Our target is a CoA-binding protein from Actinomycetota. Its sequence is: MEFHDPEVIKSILTHYRSWAIVGASASQSRPSHGVMRFLDSLGYQVIPINPNGNEVLGKKCFPSLTAASSEYDIEVVDVFRKPSEVEAIALEAIAIGARAIWFQLGVVNTSAANTAKNGGLQVVMDTCPLIEIPKLGLSFDSWDKSSVQDKLRSTEEF

We start from a minibinder of 63 residues: RFPPFTEEQIEDFLIYVSVLRMFGMSNEEIKEQFADLLSFMESFEEIDEEDFEELFDYLMERL

Structure prediction before any mutation:
């Protein structure tokens, strides 16, 4: 599948800290909530984005990527929206100067992915950190970006 | 074994639910989130409730 290169996936997961979660939800039944909990537990900086948002996991929720970008250097834009809605999100990710965009499981829009790539972003589509971090054997003890791979523990056992 | 899903997708689903269990989610909570996850996928309309139940049971047995 396009935009599913393991080396790009690993690069994003190990080099970037600040993840804006577009489609963030306080509801435990939503996949975005599970992913936010997982990333937060590993020491990533999780920034919830939801137009109707309040707080998620004790974190201030922002109404847009642009609003959040005034307070954070957003590196990864992680997208939990219907495929028909994601082109605008890709354009906004480019506009705020993000480094990567990650379209979650089932969020498949090749036009949006190509738009982001042509805008200079690394792109991952139709997968999830909950799958890829264990699959690649990655684990994190701290936030130190320069030594992330040296501190990784195996998570291959399930 | 579980059309329309590939063997690779089934293994990915197994990883997904394993991580949720490691966070201490109950089987019912995991099942609810997994159903919601599948609803994002176009193949979801190809699977009825009985097929979903069989897939979920299979995944939980493999944990």
């Amino acid at each position: 599948m396009e935009f599913h290169d393991p080396e790009v996936i690993k690069s994003i997961l190990t080099h970037y800290r600040s993840w804006a979660i577009v489609g963030a939800s306080a509801s435990q039944s939503r996949p975005s909530h599970g992913v936010m909990r997982f990333l937060d537990s590993l020491g990533y900086q999780v920034i919830p984005i939801n137009p109707n948002g309040n707080e998620v996991l004790g974190k201030k929720c922002f109404p847009s990527l642009t609003a959040a970008s005034s307070e954070y250097d957003i590196e990864v834009v992680d997208v939990f929206r219907k495929p028909s809605e994601v082109e605008a999100i890709a354009l906004e990710a480019i506009a705020i100067g993000a480094r990567a965009i990650w379209f979650q499981l089932g969020v498949v829009n090749t036009s949006a992915a190509n738009t982001a790539k042509n805008g200079g972003l690394q792109v991952v589509m139709d997968t999830c950190p909950l799958i890829e971090i264990p699959k690649l054997g990655l684990s994190f003890d701290s936030w130190d970006k320069s030594s992330v791979q040296d501190k990784l523990r195996s998570t291959e056992e399930f | 074994r579980f059309p329309p899903f590939t063997e690779e997708q089934i293994e990915d689903f197994l990883i997904y639910v394993s991580v949720l269990r490691m966070f201490g989610m109950s089987n019912e909570e995991i099942k609810e989130q997994f159903a919601d996850l599948l609803s994002f996928m176009e193949s979801f309309e190809e699977i009825d409730e009985e097929d979903f139940e069989e897939l979920f049971d299979y995944l939980m047995e493999r944990l």

Two of its helices form the main interface. On helix 1, Ile15, Tyr16, Val19 and Phe23 cover a largely hydrophobic target patch around Phe38, Leu130 and Ile131, while Glu8 and Asp12 form salt bridges with target Lys135. Helix 2 lies along the target's stretch from Gln28 to Pro31 and reaches its Arg81 and Leu105.

Every structure here is a model, and whether a swap helps, hurts or preserves binding is computed, never measured. We compare each variant with the baseline, the best design so far.

## Phe40Tyr

What Phe40Tyr does to predicted binding is essentially nothing. The ring leaves target Arg81 for Pro31 and gains a hydrogen bond to target Arg30, apparently an even trade.

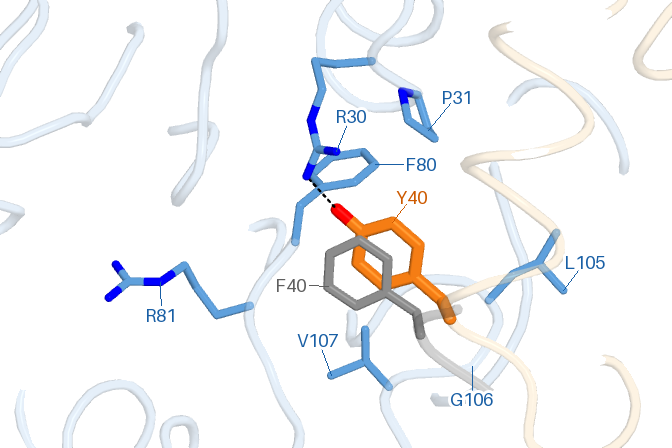
Phe40Tyr near target Arg30, Pro31 and Arg81, with the old side chain gray, the new one orange and target residues blue. In every panel, a dashed line is a polar contact in that particular model; the discussion ignores those that don't recur across predictions.

## Glu8Gln, Ile15Glu, Tyr16Ile, Glu32Gly

Predicted affinity following these swaps falls sharply, and the pose shifts. Position 8 loses its salt bridge, 15 leaves target Ile131 and Pro134, 16 leaves target Cys128 and Ile131, and 32 lets go of target Ser29. A charge on the hydrophobic patch is a plausible culprit, though we cannot separate the swaps.

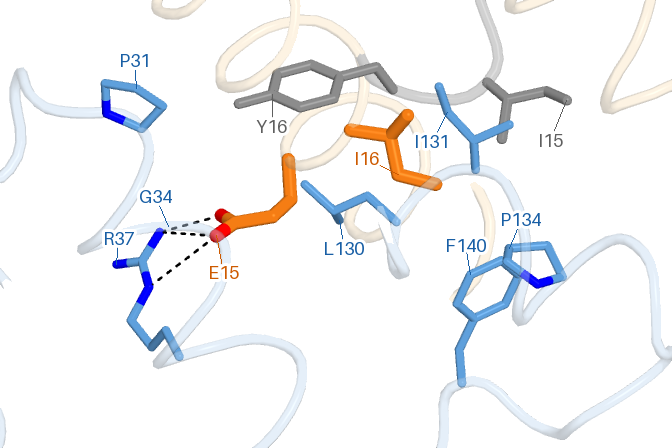
Tyr16Ile and Ile15Glu with target Leu130, Ile131, Pro134 and Phe140.

## Phe40Met

Once Phe40Met is adopted, the binder is expected to bind more tightly. Where the ring rested on target Arg81, methionine only grazes that residue and target Leu105, Gly106 and Val107. A flexible chain may fit these loops more easily, though such light contacts hardly explain the gain. Met40 joins the baseline.

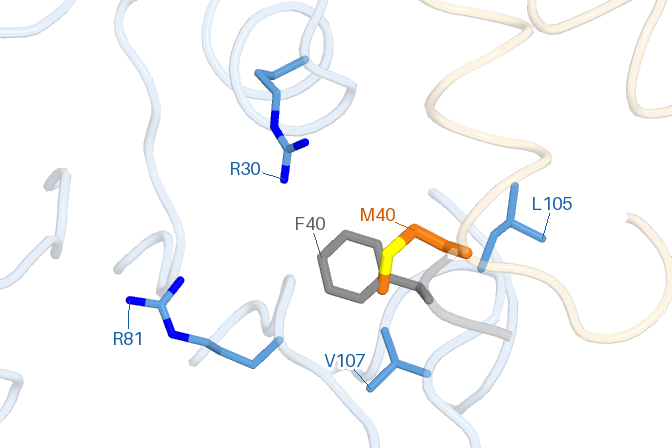
Phe40Met with target Arg30, Arg81, Leu105 and Val107.

## Glu11Phe, Leu14Tyr, Val19Ile, Glu29Arg

Honestly, this variant looks like a big step backward in the model, which cannot place it reliably. In the baseline, Glu11 and Leu14 brush target Leu152 and Thr155, Val19 sits on target Phe38 and Leu130, and Glu29 hydrogen-bonds to target Gln28. With no trustworthy pose, we cannot say which swap does the damage.

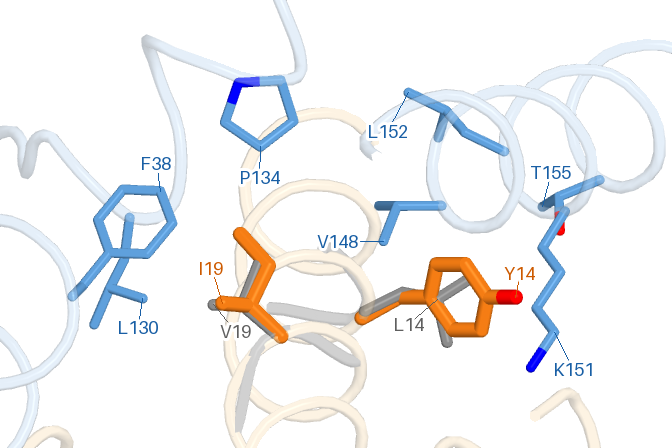
Val19Ile and Leu14Tyr laid onto the earlier pose, with target Phe38, Leu130, Leu152 and Thr155.

## Met22Lys

With Met22Lys, predicted binding holds. Packing against target Val148 disappears, as does the binder's Glu29 hydrogen bond, so both seem dispensable.

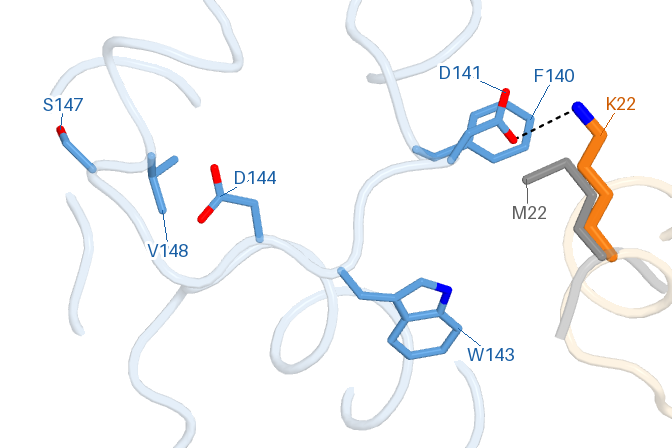
Met22Lys with target Asp144, Ser147 and Val148.

## Val19Ile, Met22Ala, Glu32Met, Leu37Ala

Together these swaps do next to nothing to computed binding. Ile19 adds target Pro134 to its contacts, and Met32 stays on target Ser29. The alanines give up target Val148 and Leu105, while the binder's Tyr16, Leu20 and Met40 gain packing, perhaps compensating. So isoleucine at 19 can be tolerated, at least in this company.

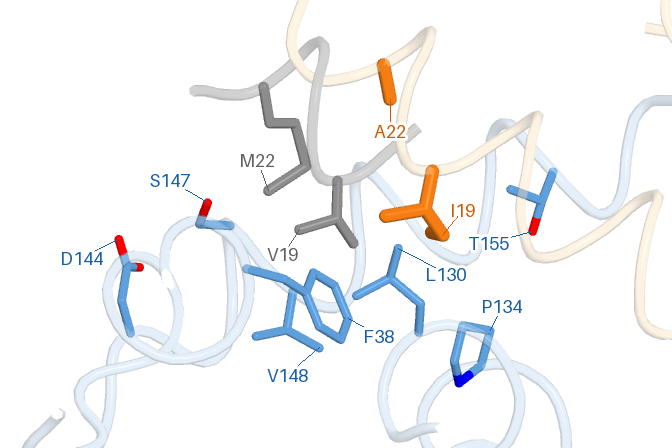
Val19Ile and Met22Ala with target Phe38, Leu130, Pro134 and Val148.

## Asp36Ala

Predicted affinity following Asp36Ala is maintained. Alanine still touches target Pro31 but loses the packing and salt bridge with target Arg30. That charge pair seems to add little, as is common when water competes for both partners.

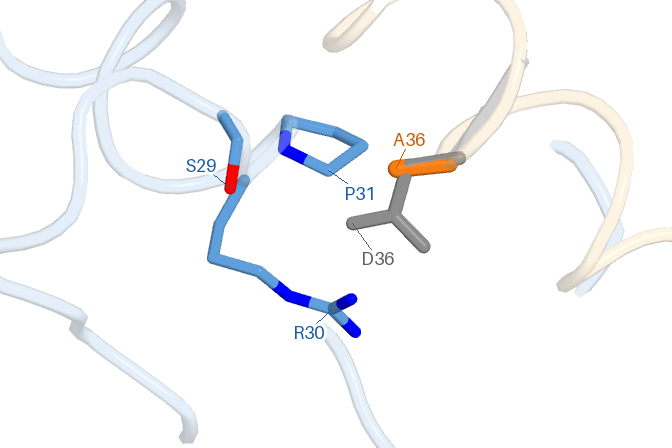
Asp36Ala with target Ser29, Arg30 and Pro31.

## Leu63Phe

With Leu63Phe, the binder is predicted to bind more loosely. Neither side chain has a lasting target contact. The binder's Glu29 hydrogen bond goes, but it also went harmlessly with Met22Lys, so the contacts leave this unexplained.

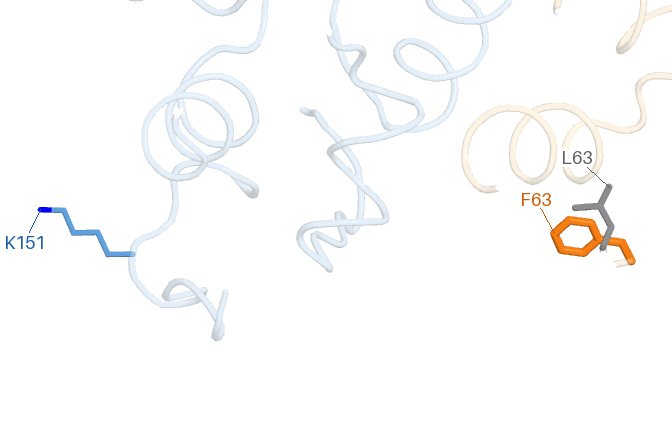
Leu63Phe with target Lys151.

## Glu8Gln, Ser18Asp, Gln33His, Leu63Met

This variant looks like a step backward in the prediction. Gln8 gives up the salt bridge to target Lys135, Asp18 loses a glancing touch on target Val148, and Met63 stays off the interface. The binder's His33 keeps target Ser29 and Pro31, but loses Arg30 and the hydrogen bond to Gln28's backbone. These losses may add up, although none is isolated.

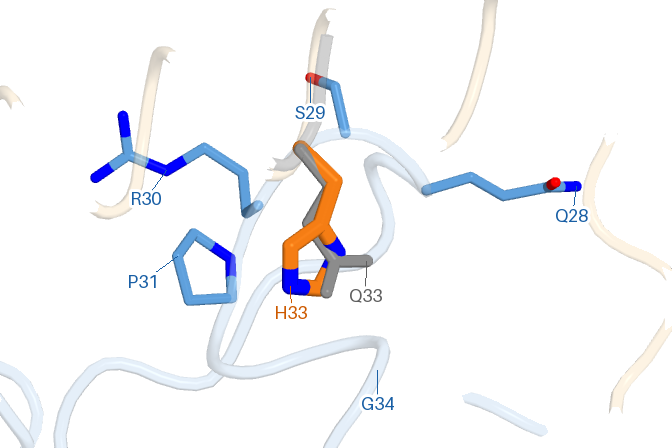
Gln33His with target Gln28, Ser29, Arg30 and Pro31.

## Leu63Tyr

For Leu63Tyr, computed binding worsens greatly. Again position 63 has no steady target contact, and again the binder's Glu29 hydrogen bond goes. Both aromatic rings fare badly here, perhaps by disturbing the binder itself, but the interface gives no clear reason.

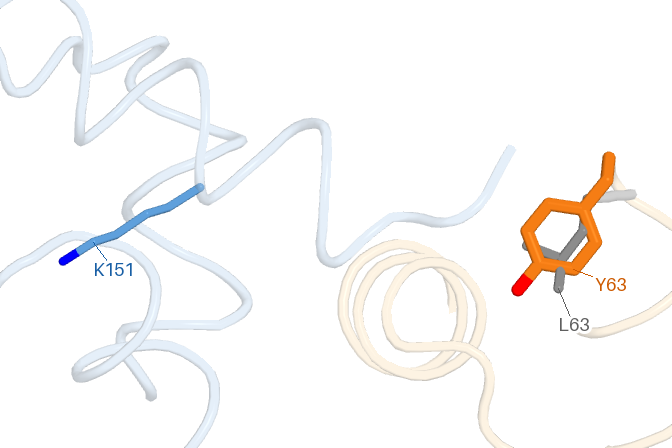
Leu63Tyr with target Lys151.

## Phe23Leu

What Phe23Leu does to predicted binding is improve it. Leucine keeps the backbone hydrogen bond to target Arg37 and the packing on Arg37 and Phe38, while releasing target Ser41. The binder's Glu29 bond is lost, but its Leu20 now reaches target Leu130, suggesting that the smaller side chain lets helix 1 settle. We carry Leu23 forward.

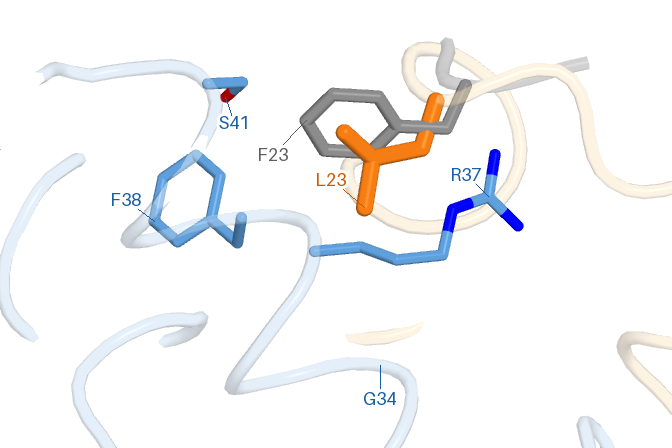
Phe23Leu with target Arg37, Phe38 and Ser41.

## Glu8Gln, Leu23Met, Gln33Asn, Ser39Gly

Modelled affinity following these swaps is about unchanged. Met23 preserves leucine's contacts, and position 39 stays clear of the target. Gln8 loses its salt bridge, and the shorter Asn33 loses hydrogen bonds to the backbone of target Gln28 and Arg30. Those polar links appear expendable in this setting.

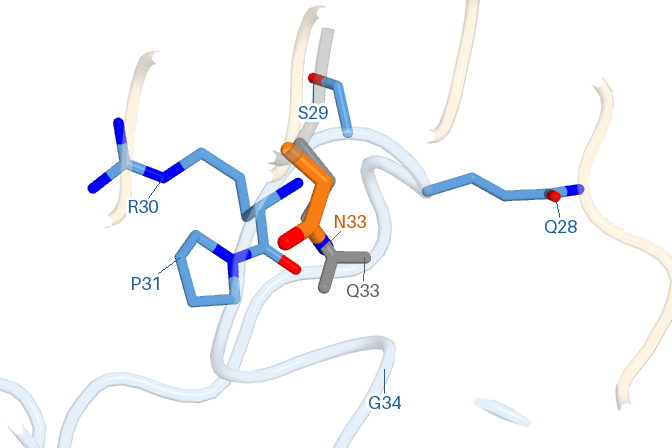
Gln33Asn with target Gln28, Ser29, Arg30 and Pro31.

## Val19Thr, Glu29Asp, Asp36Glu, Leu37Val

Once these swaps are in, the binder is predicted to hold the target more tightly. Threonine, shaped much like valine, keeps target Phe38 and Leu130 and adds a hydrogen bond to Leu130's backbone. Asp29 firms up a faint contact with target Gln28, Glu36 retains the salt bridge to target Arg30, and Val37 stays on target Pro31 and Leu105. The binder's Leu20, Glu32 and Met40 also gain packing. The new hydrogen bond is an appealing explanation, but credit belongs to the group, and all four enter the baseline.

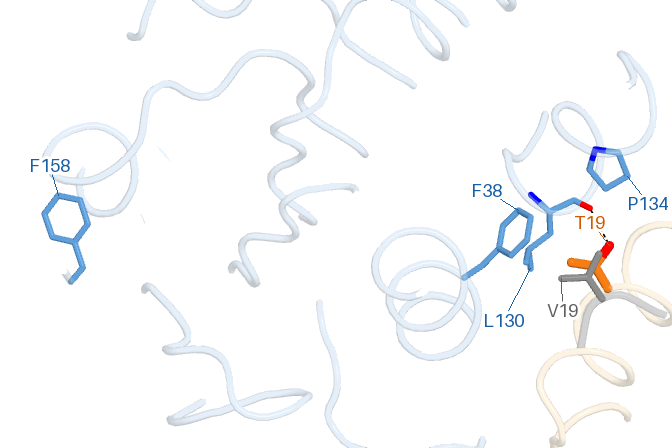
Val19Thr with target Phe38, Leu130 and Pro134.

## Met25Ile

Honestly, Met25Ile looks like a wash in the model. This loop position goes from skimming the target to packing on its Arg37, and the binder's Met41 picks up target Leu105. Extra contacts need not bring a gain.

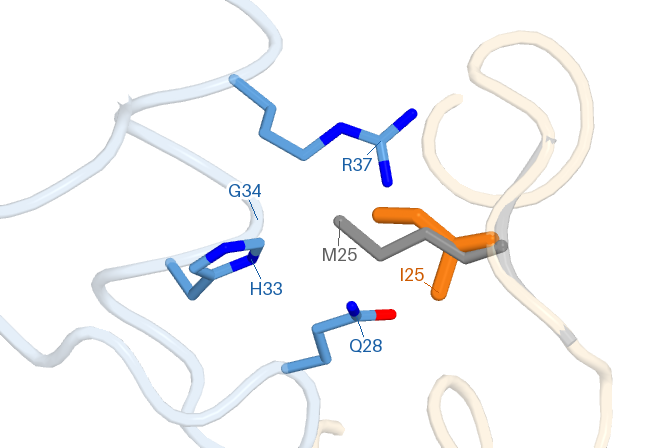
Met25Ile with target Gln28, His33, Gly34 and Arg37.

## Asp51Glu

With Asp51Glu, expected binding holds. The swap keeps the charge at a helix 4 position that engages the target in neither form.

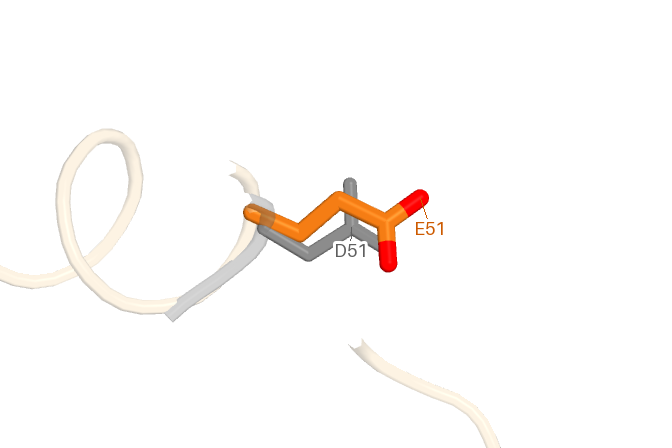
Asp51Glu, with no target residue close enough to draw.

## Glu50Gln

Glu50Gln does essentially nothing to computed binding. It removes a charge from helix 4, but neither side chain has a lasting target contact.

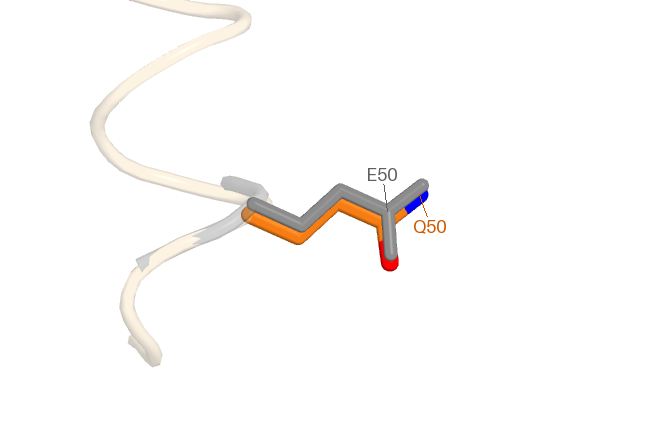
Glu50Gln, with no target residue near enough to show.

## Leu63Thr

Predicted affinity following Leu63Thr is maintained, although the binder's Leu23 stops packing on target Arg37. Position 63 remains out of contact, and seems to accept a small polar residue more readily than a ring.

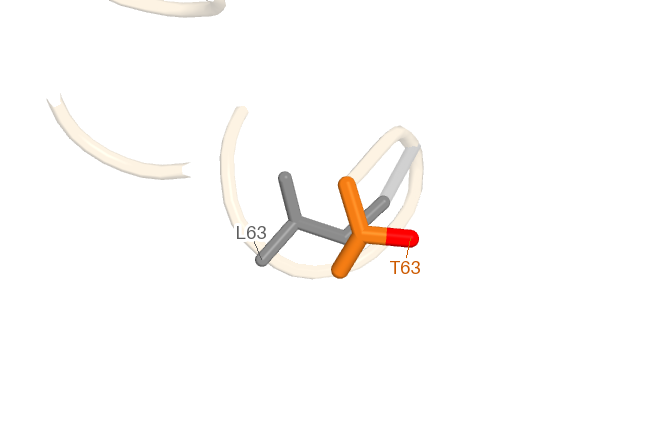
Leu63Thr, with no target residue in range.

## Leu23Thr

With Leu23Thr, the binder is expected to bind more loosely. The backbone hydrogen bond survives, but packing on target Arg37 and Phe38 is gone, and a new contact between the binder's Thr19 and target Pro134 does not make up for it. Threonine is probably too short and polar for a place that accepts leucine, methionine or phenylalanine.

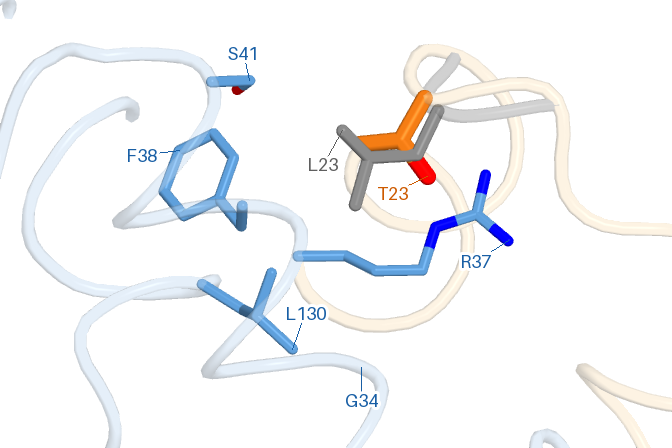
Leu23Thr with target Arg37, Phe38 and Ser41.

## Glu32Gly

Glu32Gly looks like a draw in the prediction. Glutamate's packing and hydrogen bond with target Ser29 dwindle to a light touch. This suggests the swap was not the main trouble when it came with Ile15Glu and Tyr16Ile.

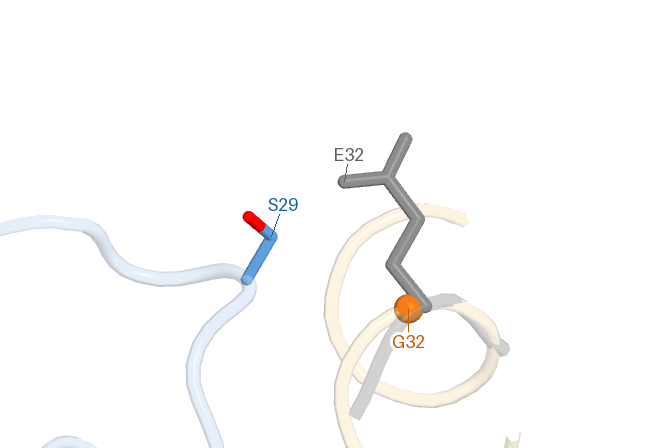
Glu32Gly with target Ser29.

## What this target wants

The best design carries Val19Thr, Phe23Leu, Glu29Asp, Asp36Glu, Leu37Val and Phe40Met. It is predicted to bind far better than the start, with a confidently modelled interface. Its sequence is: RFPPFTEEQIEDFLIYVSTLRMLGMSNEDIKEQFAEVLSMMESFEEIDEEDFEELFDYLMERL

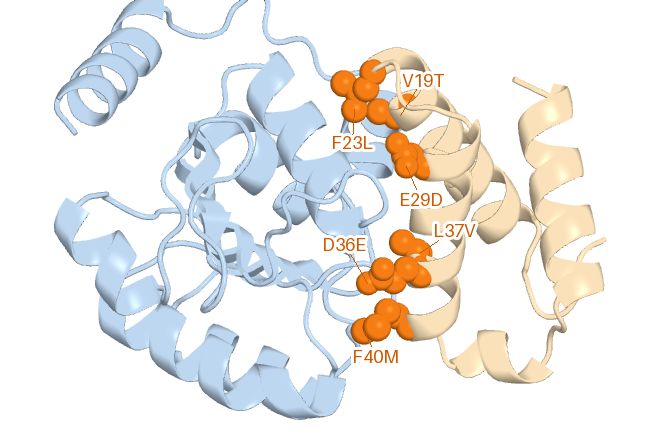
The final complex, with the target pale blue, the binder pale orange and the changed side chains as orange spheres.

The predictions favor a hydrophobic face on helix 1, with Ile15, Tyr16 and Leu20 covering the target around Leu130 and Ile131. Position 19 suits a branched side chain, and threonine there can also reach the target's backbone. Position 23 wants a medium-sized hydrophobic residue against target Phe38, preferably leucine. Glu8 and Asp12 supply negative charge opposite target Lys135, though Glu8 can be spared in one setting.

On helix 2, the models favor methionine over a ring at 40, and the best design has a compact valine at 37 against target Pro31 and Leu105. Gln33 and the acids at 29, 32 and 36 line the target's Gln28 to Pro31 stretch, but their polar bonds appear negotiable.

The predictions argue against threonine at 23, against aromatic rings at 63 and, less certainly, against putting a charge at 15 while shrinking Tyr16.